Client: The target is a glycosyl transferase family 28 C-terminal domain-containing protein from Alphaproteobacteria: MIFVTVGTQLPFPRLIDAMDELAPQLGEKVIAQCGPEGNGWQNIEVHDNNTPEEFRAYMREARVVVAHAGIGTILTAKQLGIPLIIVPRRIAFDEHRNDHQLATARYAEKLPGIHVAWTVDDLGPLLRQPNLEPAQDTPGPSHPALVSRLRRFVDED

The starting design is a 90-residue minibinder: QRSYFEDFLEEVFELAKKAIRERGISAKEFFRVAREELKQVNPKAYKRFLSFFSSEEELEEYGERYAERHGALSAIRYFLFALYIASSAQ

Backbone model:
Amino acid sequence: MIFVTVGTQLPFPRLIDAMDELAPQLGEKVIAQCGPEGNGWQNIEVHDNNTPEEFRAYMREARVVVAHAGIGTILTAKQLGIPLIIVPRRIAFDEHRNDHQLATARYAEKLPGIHVAWTVDDLGPLLRQPNLEPAQDTPGPSHPALVSRLRRFVDED
Amino acid sequence: QRSYFEDFLEEVFELAKKAIRERGISAKEFFRVAREELKQVNPKAYKRFLSFFSSEEELEEYGERYAERHGALSAIRYFLFALYIASSAQ
Repeated sequence: MIFVTVGTQLPFPRLIDAMDELAPQLGEKVIAQCGPEGNGWQNIEVHDNNTPEEFRAYMREARVVVAHAGIGTILTAKQLGIPLIIVPRRIAFDEHRNDHQLATARYAEKLPGIHVAWTVDDLGPLLRQPNLEPAQDTPGPSHPALVSRLRRFVDED
Repeated sequence: QRSYFEDFLEEVFELAKKAIRERGISAKEFFRVAREELKQVNPKAYKRFLSFFSSEEELEEYGERYAERHGALSAIRYFLFALYIASSAQ
């Protein structure tokens, strides 16, 4: 099963439309969390909203997740050890107030198991790859030092 | 068992609660300190963190809306997600 999520705040019809077009070719069930936007999709199962529990359950059951370039989705993919394909929202398509998701995607591409579709045309080839690398939750090199400095700040009193 | 992220989140969140309770600082001020400490520890990770929000101004605006809806401690938790991801690589 392929799970598609765009978060809960903004529609992402460019991504959902691309997945609807691809779904017949993939031979695999596609479930999309896309909010209350429209009803033109024929080949995917669409949900308006999911509870946090339902969201994590779909993420856990998915072979691969396709999403906007959101921090929460990236984190959940790392925690659950699943492959993630992200499509950054673009100001050019009126999908966000700015292009900050481009920067998120450029960095996240360097993380294990985070794959980027810079355009929706990249989705098909990525989804058809055998053995997509799963995301991993590994400690970052700066986490211990950051925690230590915060502890010092709190205890400095 | 807990993941590395869950251990990080729990530890920093307990520090935030202690700072608010014992030092009387706001959740917003604790998060400002956390951003500044990240900047000193890893300037590249700090720049990556800011890039998730486009600017400090947009970060502040987003955080205020989230805190109004979910409370100050929940707003700290949200920003810790971004902080963790930004500092996941060198």

Where do they meet?

Consultant: All structures and binding effects here are computed predictions, not laboratory measurements. Binder helices 1 and 2 flank the target's C-terminal helix, which presents Leu146, Val147, Leu150, Phe153 and Val154 alongside the charged Arg149, Arg151 and Asp155. Binder helices 3 and 5 meet a second patch around target Ile71, Leu75 and Tyr107.

Client: What does F81M do to the starting design?

Consultant: It is predicted to improve binding. In binder helix 5, Phe81 rests on target Leu75, while Met81 also reaches Ile71, although binder Glu58 loses its hydrogen bond to target Asn98. A flexible chain may fit this hydrophobic patch better than a rigid ring. F81M is carried forward.

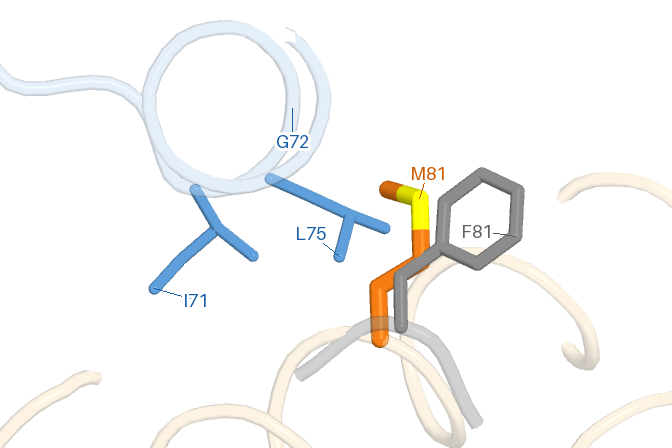
F81M near target Ile71, Gly72 and Leu75, with the old side chain gray, the new one orange and target residues blue. Dashes in these pictures mark polar contacts in a single prediction; the description keeps to bonds found in a majority of the models.

Client: What about L15A+Y84Q on that background?

Consultant: Predicted affinity falls sharply. In helix 1, Leu15 covers target Leu150, Arg151 and Val154, but alanine reaches only Val154. In helix 5, Gln84 keeps target Leu75 but loses tyrosine's packing against His143 and hydrogen bond to Asp137. Either loss could matter, and the pair is dropped.

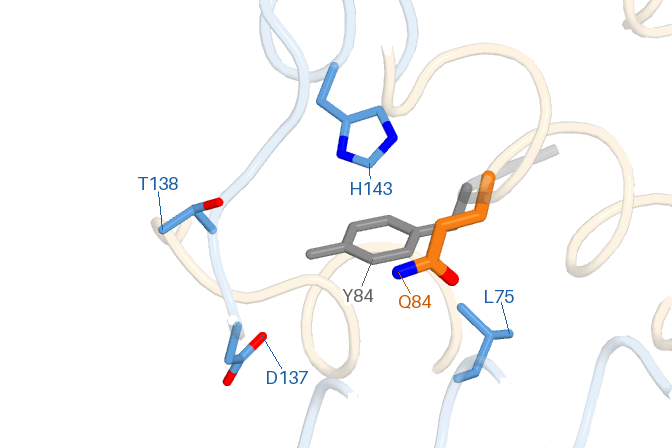
Y84Q with target Leu75, Asp137, Thr138 and His143.

Client: And F8W+I85L?

Consultant: The predicted effect is positive. In helix 1, Trp8 retains phenylalanine's contacts with target Leu146 and Val147, and adds packing on His143 and a hydrogen bond to its backbone, something a phenyl ring cannot donate. In helix 5, Leu85 trades target Lys78 for the more hydrophobic Ile74. Neither mutation can be credited alone, and both join F81M in the best design so far.

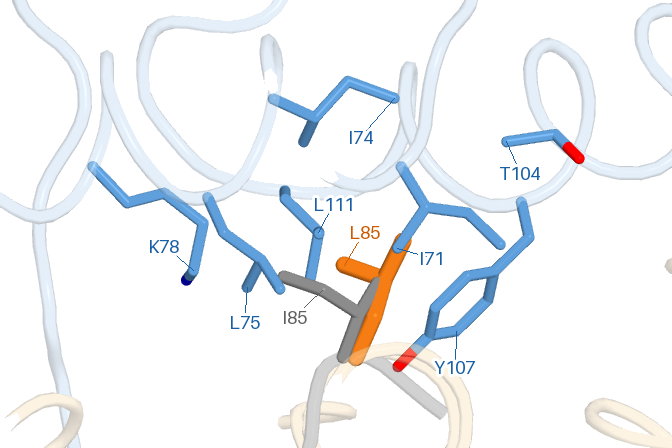
I85L among target Ile71, Ile74, Leu75, Lys78, Thr104, Tyr107 and Leu111.

Client: How does E6D compare with that?

Consultant: Predicted affinity is essentially unchanged. Glu6 in helix 1 lies against target Gln79 and hydrogen-bonds to it. The shorter aspartate keeps the bond without the packing, which apparently adds little. Glu6 stays.

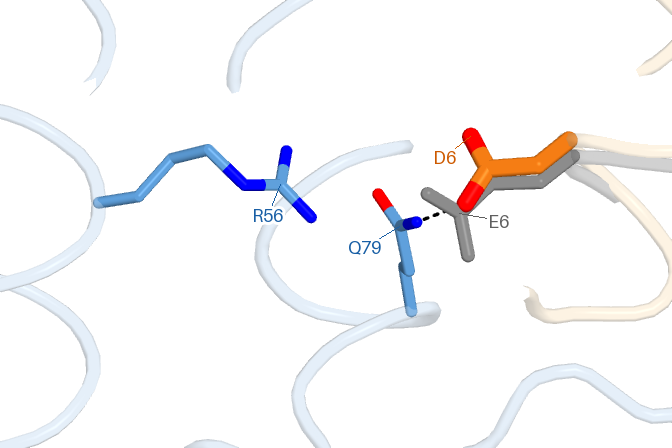
E6D near target Arg56 and Gln79.

Client: What happens with F52A?

Consultant: The predicted effect is neutral. Phe52 in helix 3 contacts target Ile71, Thr104 and Tyr107, whereas Ala52 sits against His100 and bonds to it through its backbone. The new contacts may offset the lost ring. The mutation is not kept.

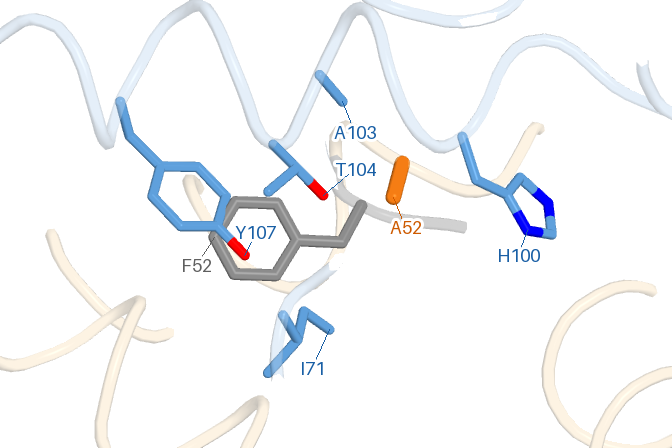
F52A with target Ile71, His100, Ala103, Thr104 and Tyr107.

Client: And F30Q?

Consultant: It is predicted to impair binding. Phe30 in helix 2 leans on target Leu150, while glutamine only grazes Leu150 and Phe153. A polar amide is probably poor cover for this oily surface, so Phe30 remains.

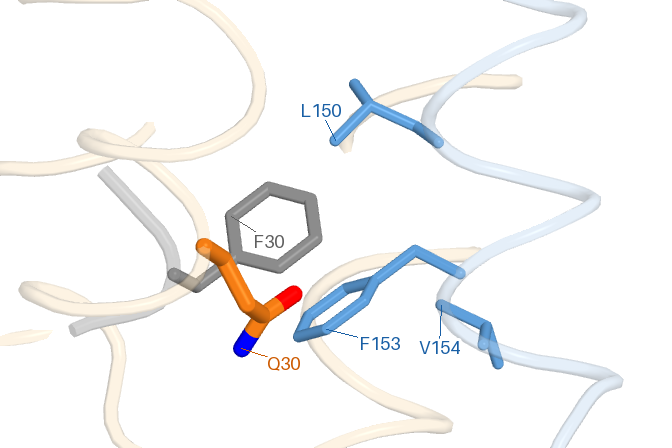
F30Q beside target Leu150, Phe153 and Val154.

Client: What does E11W do?

Consultant: Predicted affinity holds steady. Glu11 in helix 1 touches target Val147 and forms a salt bridge with Arg151. Tryptophan keeps the Val147 contact but not the bridge, suggesting that this charge pair is dispensable. Glu11 stays.

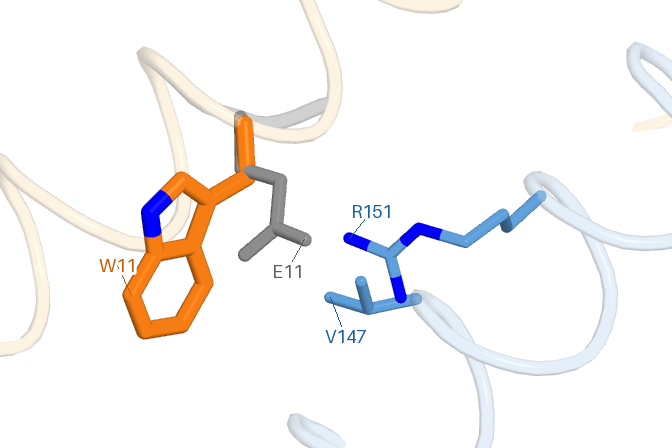
E11W with target Val147 and Arg151.

Client: How about L85F?

Consultant: It is predicted to leave binding about the same. Leu85 already meets target Ile71, Ile74, Leu75 and Tyr107, and phenylalanine extends to Thr104, Ala108 and Leu111. The patch seems to have room for a ring without rewarding it, and leucine is retained.

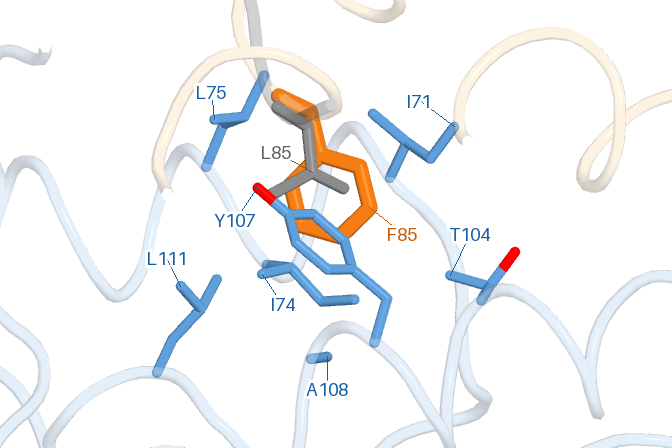
L85F among target Ile71, Ile74, Leu75, Thr104, Tyr107, Ala108 and Leu111.

Client: And F5L?

Consultant: The predicted effect is negligible. At this helix 1 position, both residues contact target Leu75 and make a backbone hydrogen bond to Asp137. An aliphatic side chain seems to serve as well as an aromatic one. Phe5 stays.

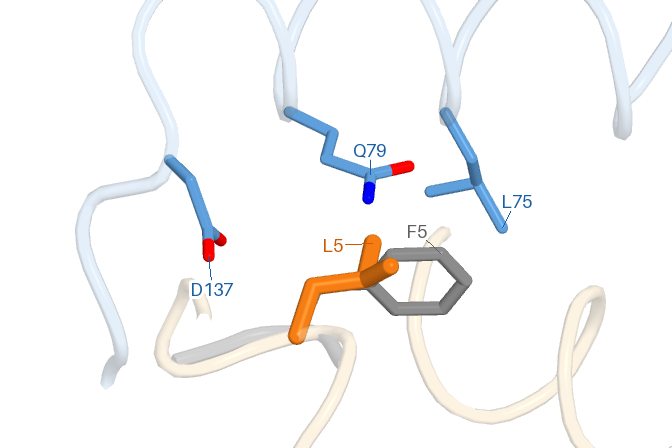
F5L near target Leu75, Gln79 and Asp137.

Client: What comes of Y62E?

Consultant: Predicted affinity hardly moves. Neither tyrosine nor glutamate at this helix 4 position makes a lasting contact with the target, so the new charge has no steady partner there. It is not adopted.

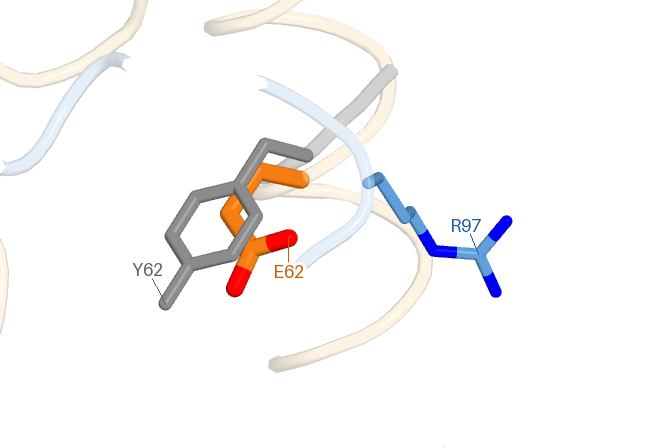
Y62E shown with target Arg97.

Client: What about A34W?

Consultant: The predicted effect is negative. Ala34 in helix 2 sits against target Leu150, and tryptophan spreads to Leu146 and Arg149 too. Elsewhere, binder Lys18 loses its salt bridge to target Asp155, and binder Val41 leaves target Ala145. The bulky ring may shift how the helices sit, though the contacts do not settle the cause. Ala34 is kept.

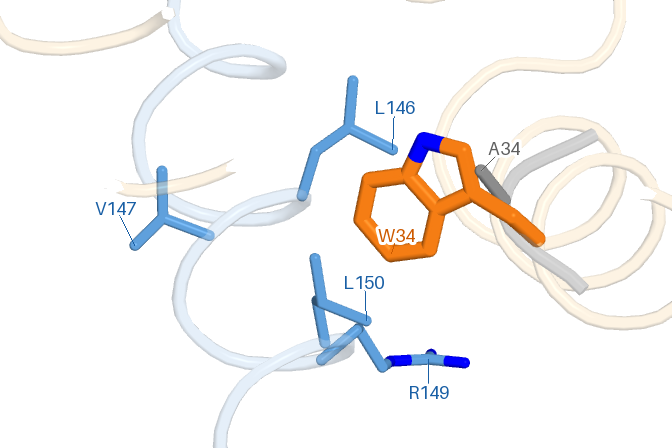
A34W with target Leu146, Val147, Arg149 and Leu150.

Client: And S54G?

Consultant: Predicted affinity rises. In the loop after helix 3, Ser54 only brushes target Asn98, and glycine is just as loosely in touch with His100. However, neighbouring binder Phe53 gains a backbone hydrogen bond to target His100, and binder Arg23 swaps packing on target Phe153 for bonds to the backbone of Val154 and Glu156. Glycine's conformational freedom may help the loop settle. S54G enters the best design so far.

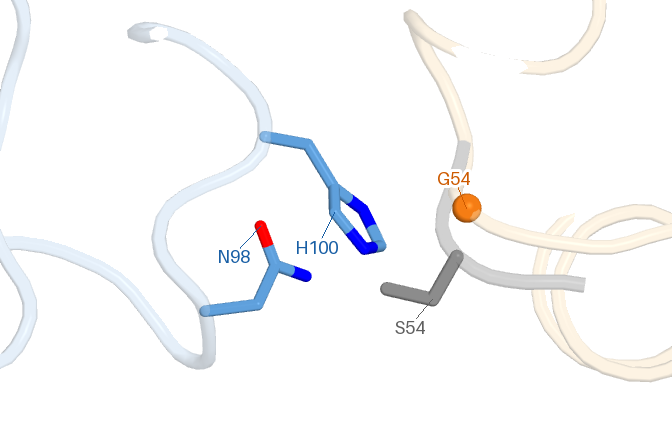
S54G near target Asn98 and His100.

Client: What does E6D do with Gly54 present?

Consultant: Its predicted effect is again neutral. Aspartate preserves the hydrogen bond to target Gln79 and gives up the packing, so length seems unimportant here. Glu6 remains.

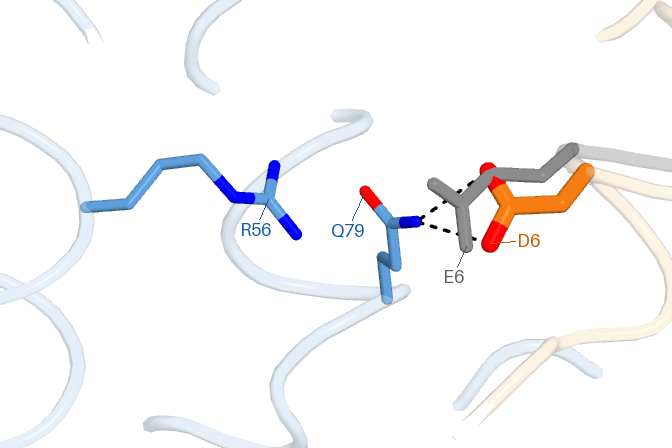
E6D with target Arg56 and Gln79.

Client: How does S87Q fare?

Consultant: No real change in binding is predicted. Ser87 in helix 5 touches target His143. The longer glutamine also reaches Ser142, hydrogen-bonding to it and to the His143 backbone, while binder Trp8 loses target Leu146. Such polar bonds may merely replace bonds to water. Serine stays.

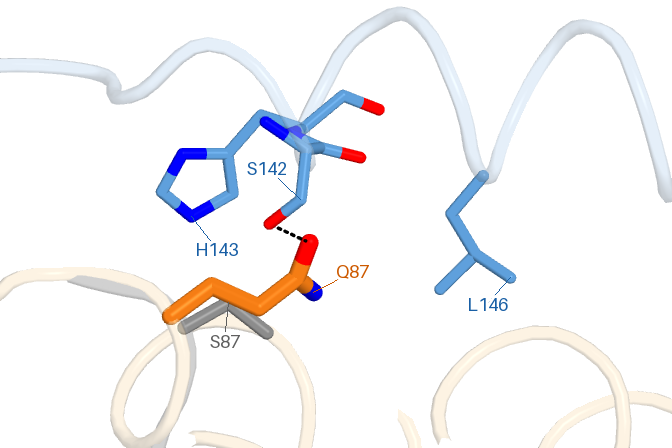
S87Q beside target Ser142, His143 and Leu146.

Client: And E6H+L38N?

Consultant: Predicted affinity stays level. His6 loses the hydrogen bond to target Gln79 and scarcely reaches it. In helix 2, Asn38 rests on target Leu146, which Leu38 only skims. Both positions appear tolerant, though opposing effects could cancel. Neither mutation is kept.

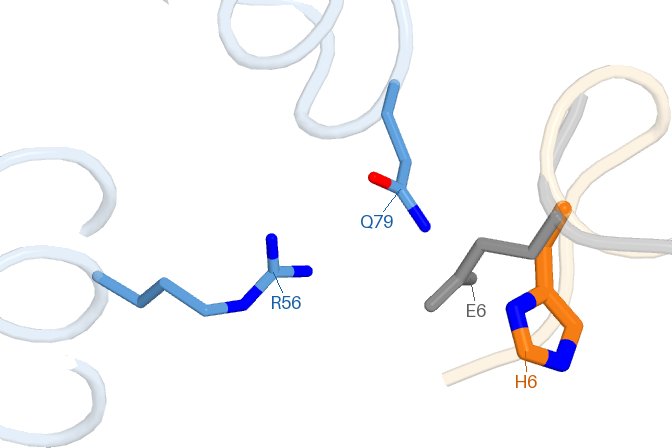
E6H near target Arg56 and Gln79.

Client: What about E11R+R48K?

Consultant: The predicted effect is about nil. Arg11 gives up glutamate's contacts with target Val147 and Arg151. In helix 3, Lys48 lies on target Tyr107 as arginine does, but comes near the like-charged target Lys110. The contacts alone do not explain the lack of a penalty, although E11W also suggests that the salt bridge matters little. The pair is set aside.

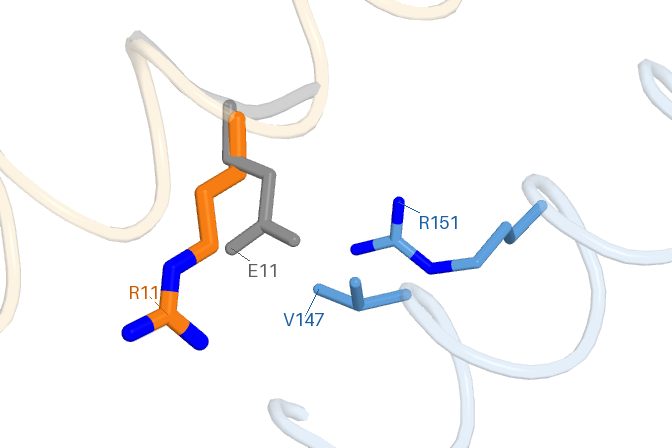
E11R with target Val147 and Arg151.

Client: And V33L+E37R?

Consultant: Together they are predicted neither to improve nor to impair binding. In helix 2, Leu33 keeps valine's contact with target Phe153 and adds Leu150. Arg37 loses glutamate's salt bridge to target Arg149, but still lies along it and also reaches Leu150. Extra packing may balance the lost charge pair. Neither is adopted.

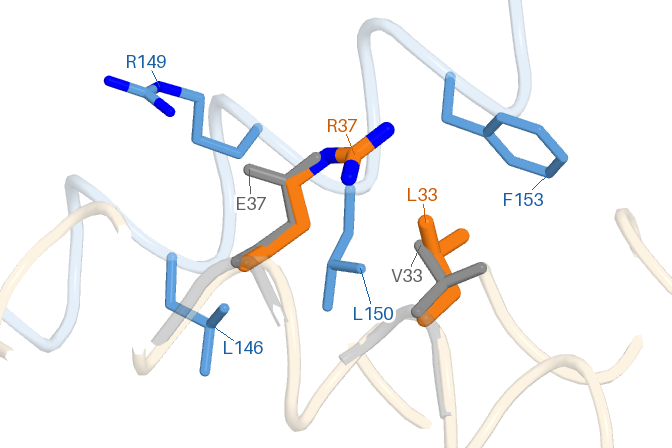
E37R and V33L with target Leu146, Arg149, Leu150 and Phe153.

Client: Which design is best overall?

Consultant: The one carrying F8W+S54G+F81M+I85L. It is predicted to bind far better than the start, with a confidently modelled interface. Its sequence is: QRSYFEDWLEEVFELAKKAIRERGISAKEFFRVAREELKQVNPKAYKRFLSFFGSEEELEEYGERYAERHGALSAIRYFLMALYLASSAQ

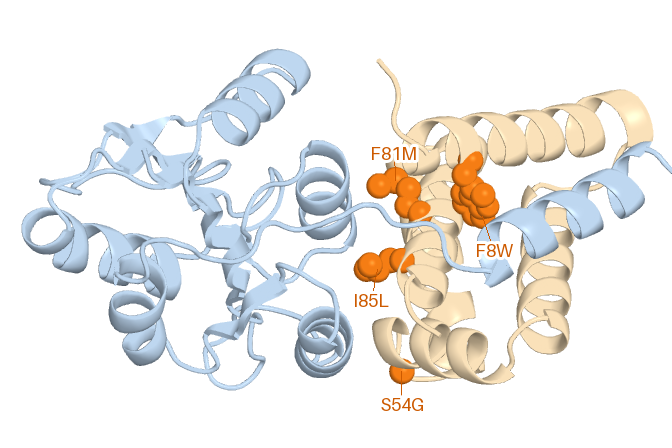
The final complex, with the target pale blue, the binder pale orange and side chains that differ from the start as orange spheres.

Client: So what does this target want from a binder?

Consultant: The predictions favor well-fitted hydrophobic cover on both patches. Against the target's C-terminal helix, that means a large nonpolar side chain at binder position 30 and a small one at 34, both facing target Leu150. Against target Ile71 and Leu75, they favor flexible methionine at binder 81, with leucine or phenylalanine at 85. They also favor glycine at binder 54, near target His100.

Binder Trp8 and Tyr84 combine aromatic packing on target His143 with hydrogen bonding, and binder Leu15 covers target Leu150 and Val154. All look worth keeping, though the evidence for each comes from paired mutations.

Binder positions 5, 6, 11, 52, 62 and 87 tolerate the substitutions tried, and the salt bridges to target Arg149 and Arg151 seem replaceable. The predictions argue against a polar amide at binder 30, a bulky ring at 34, and trimming Leu15 and Tyr84 together. Extra contacts alone do not reliably raise predicted affinity.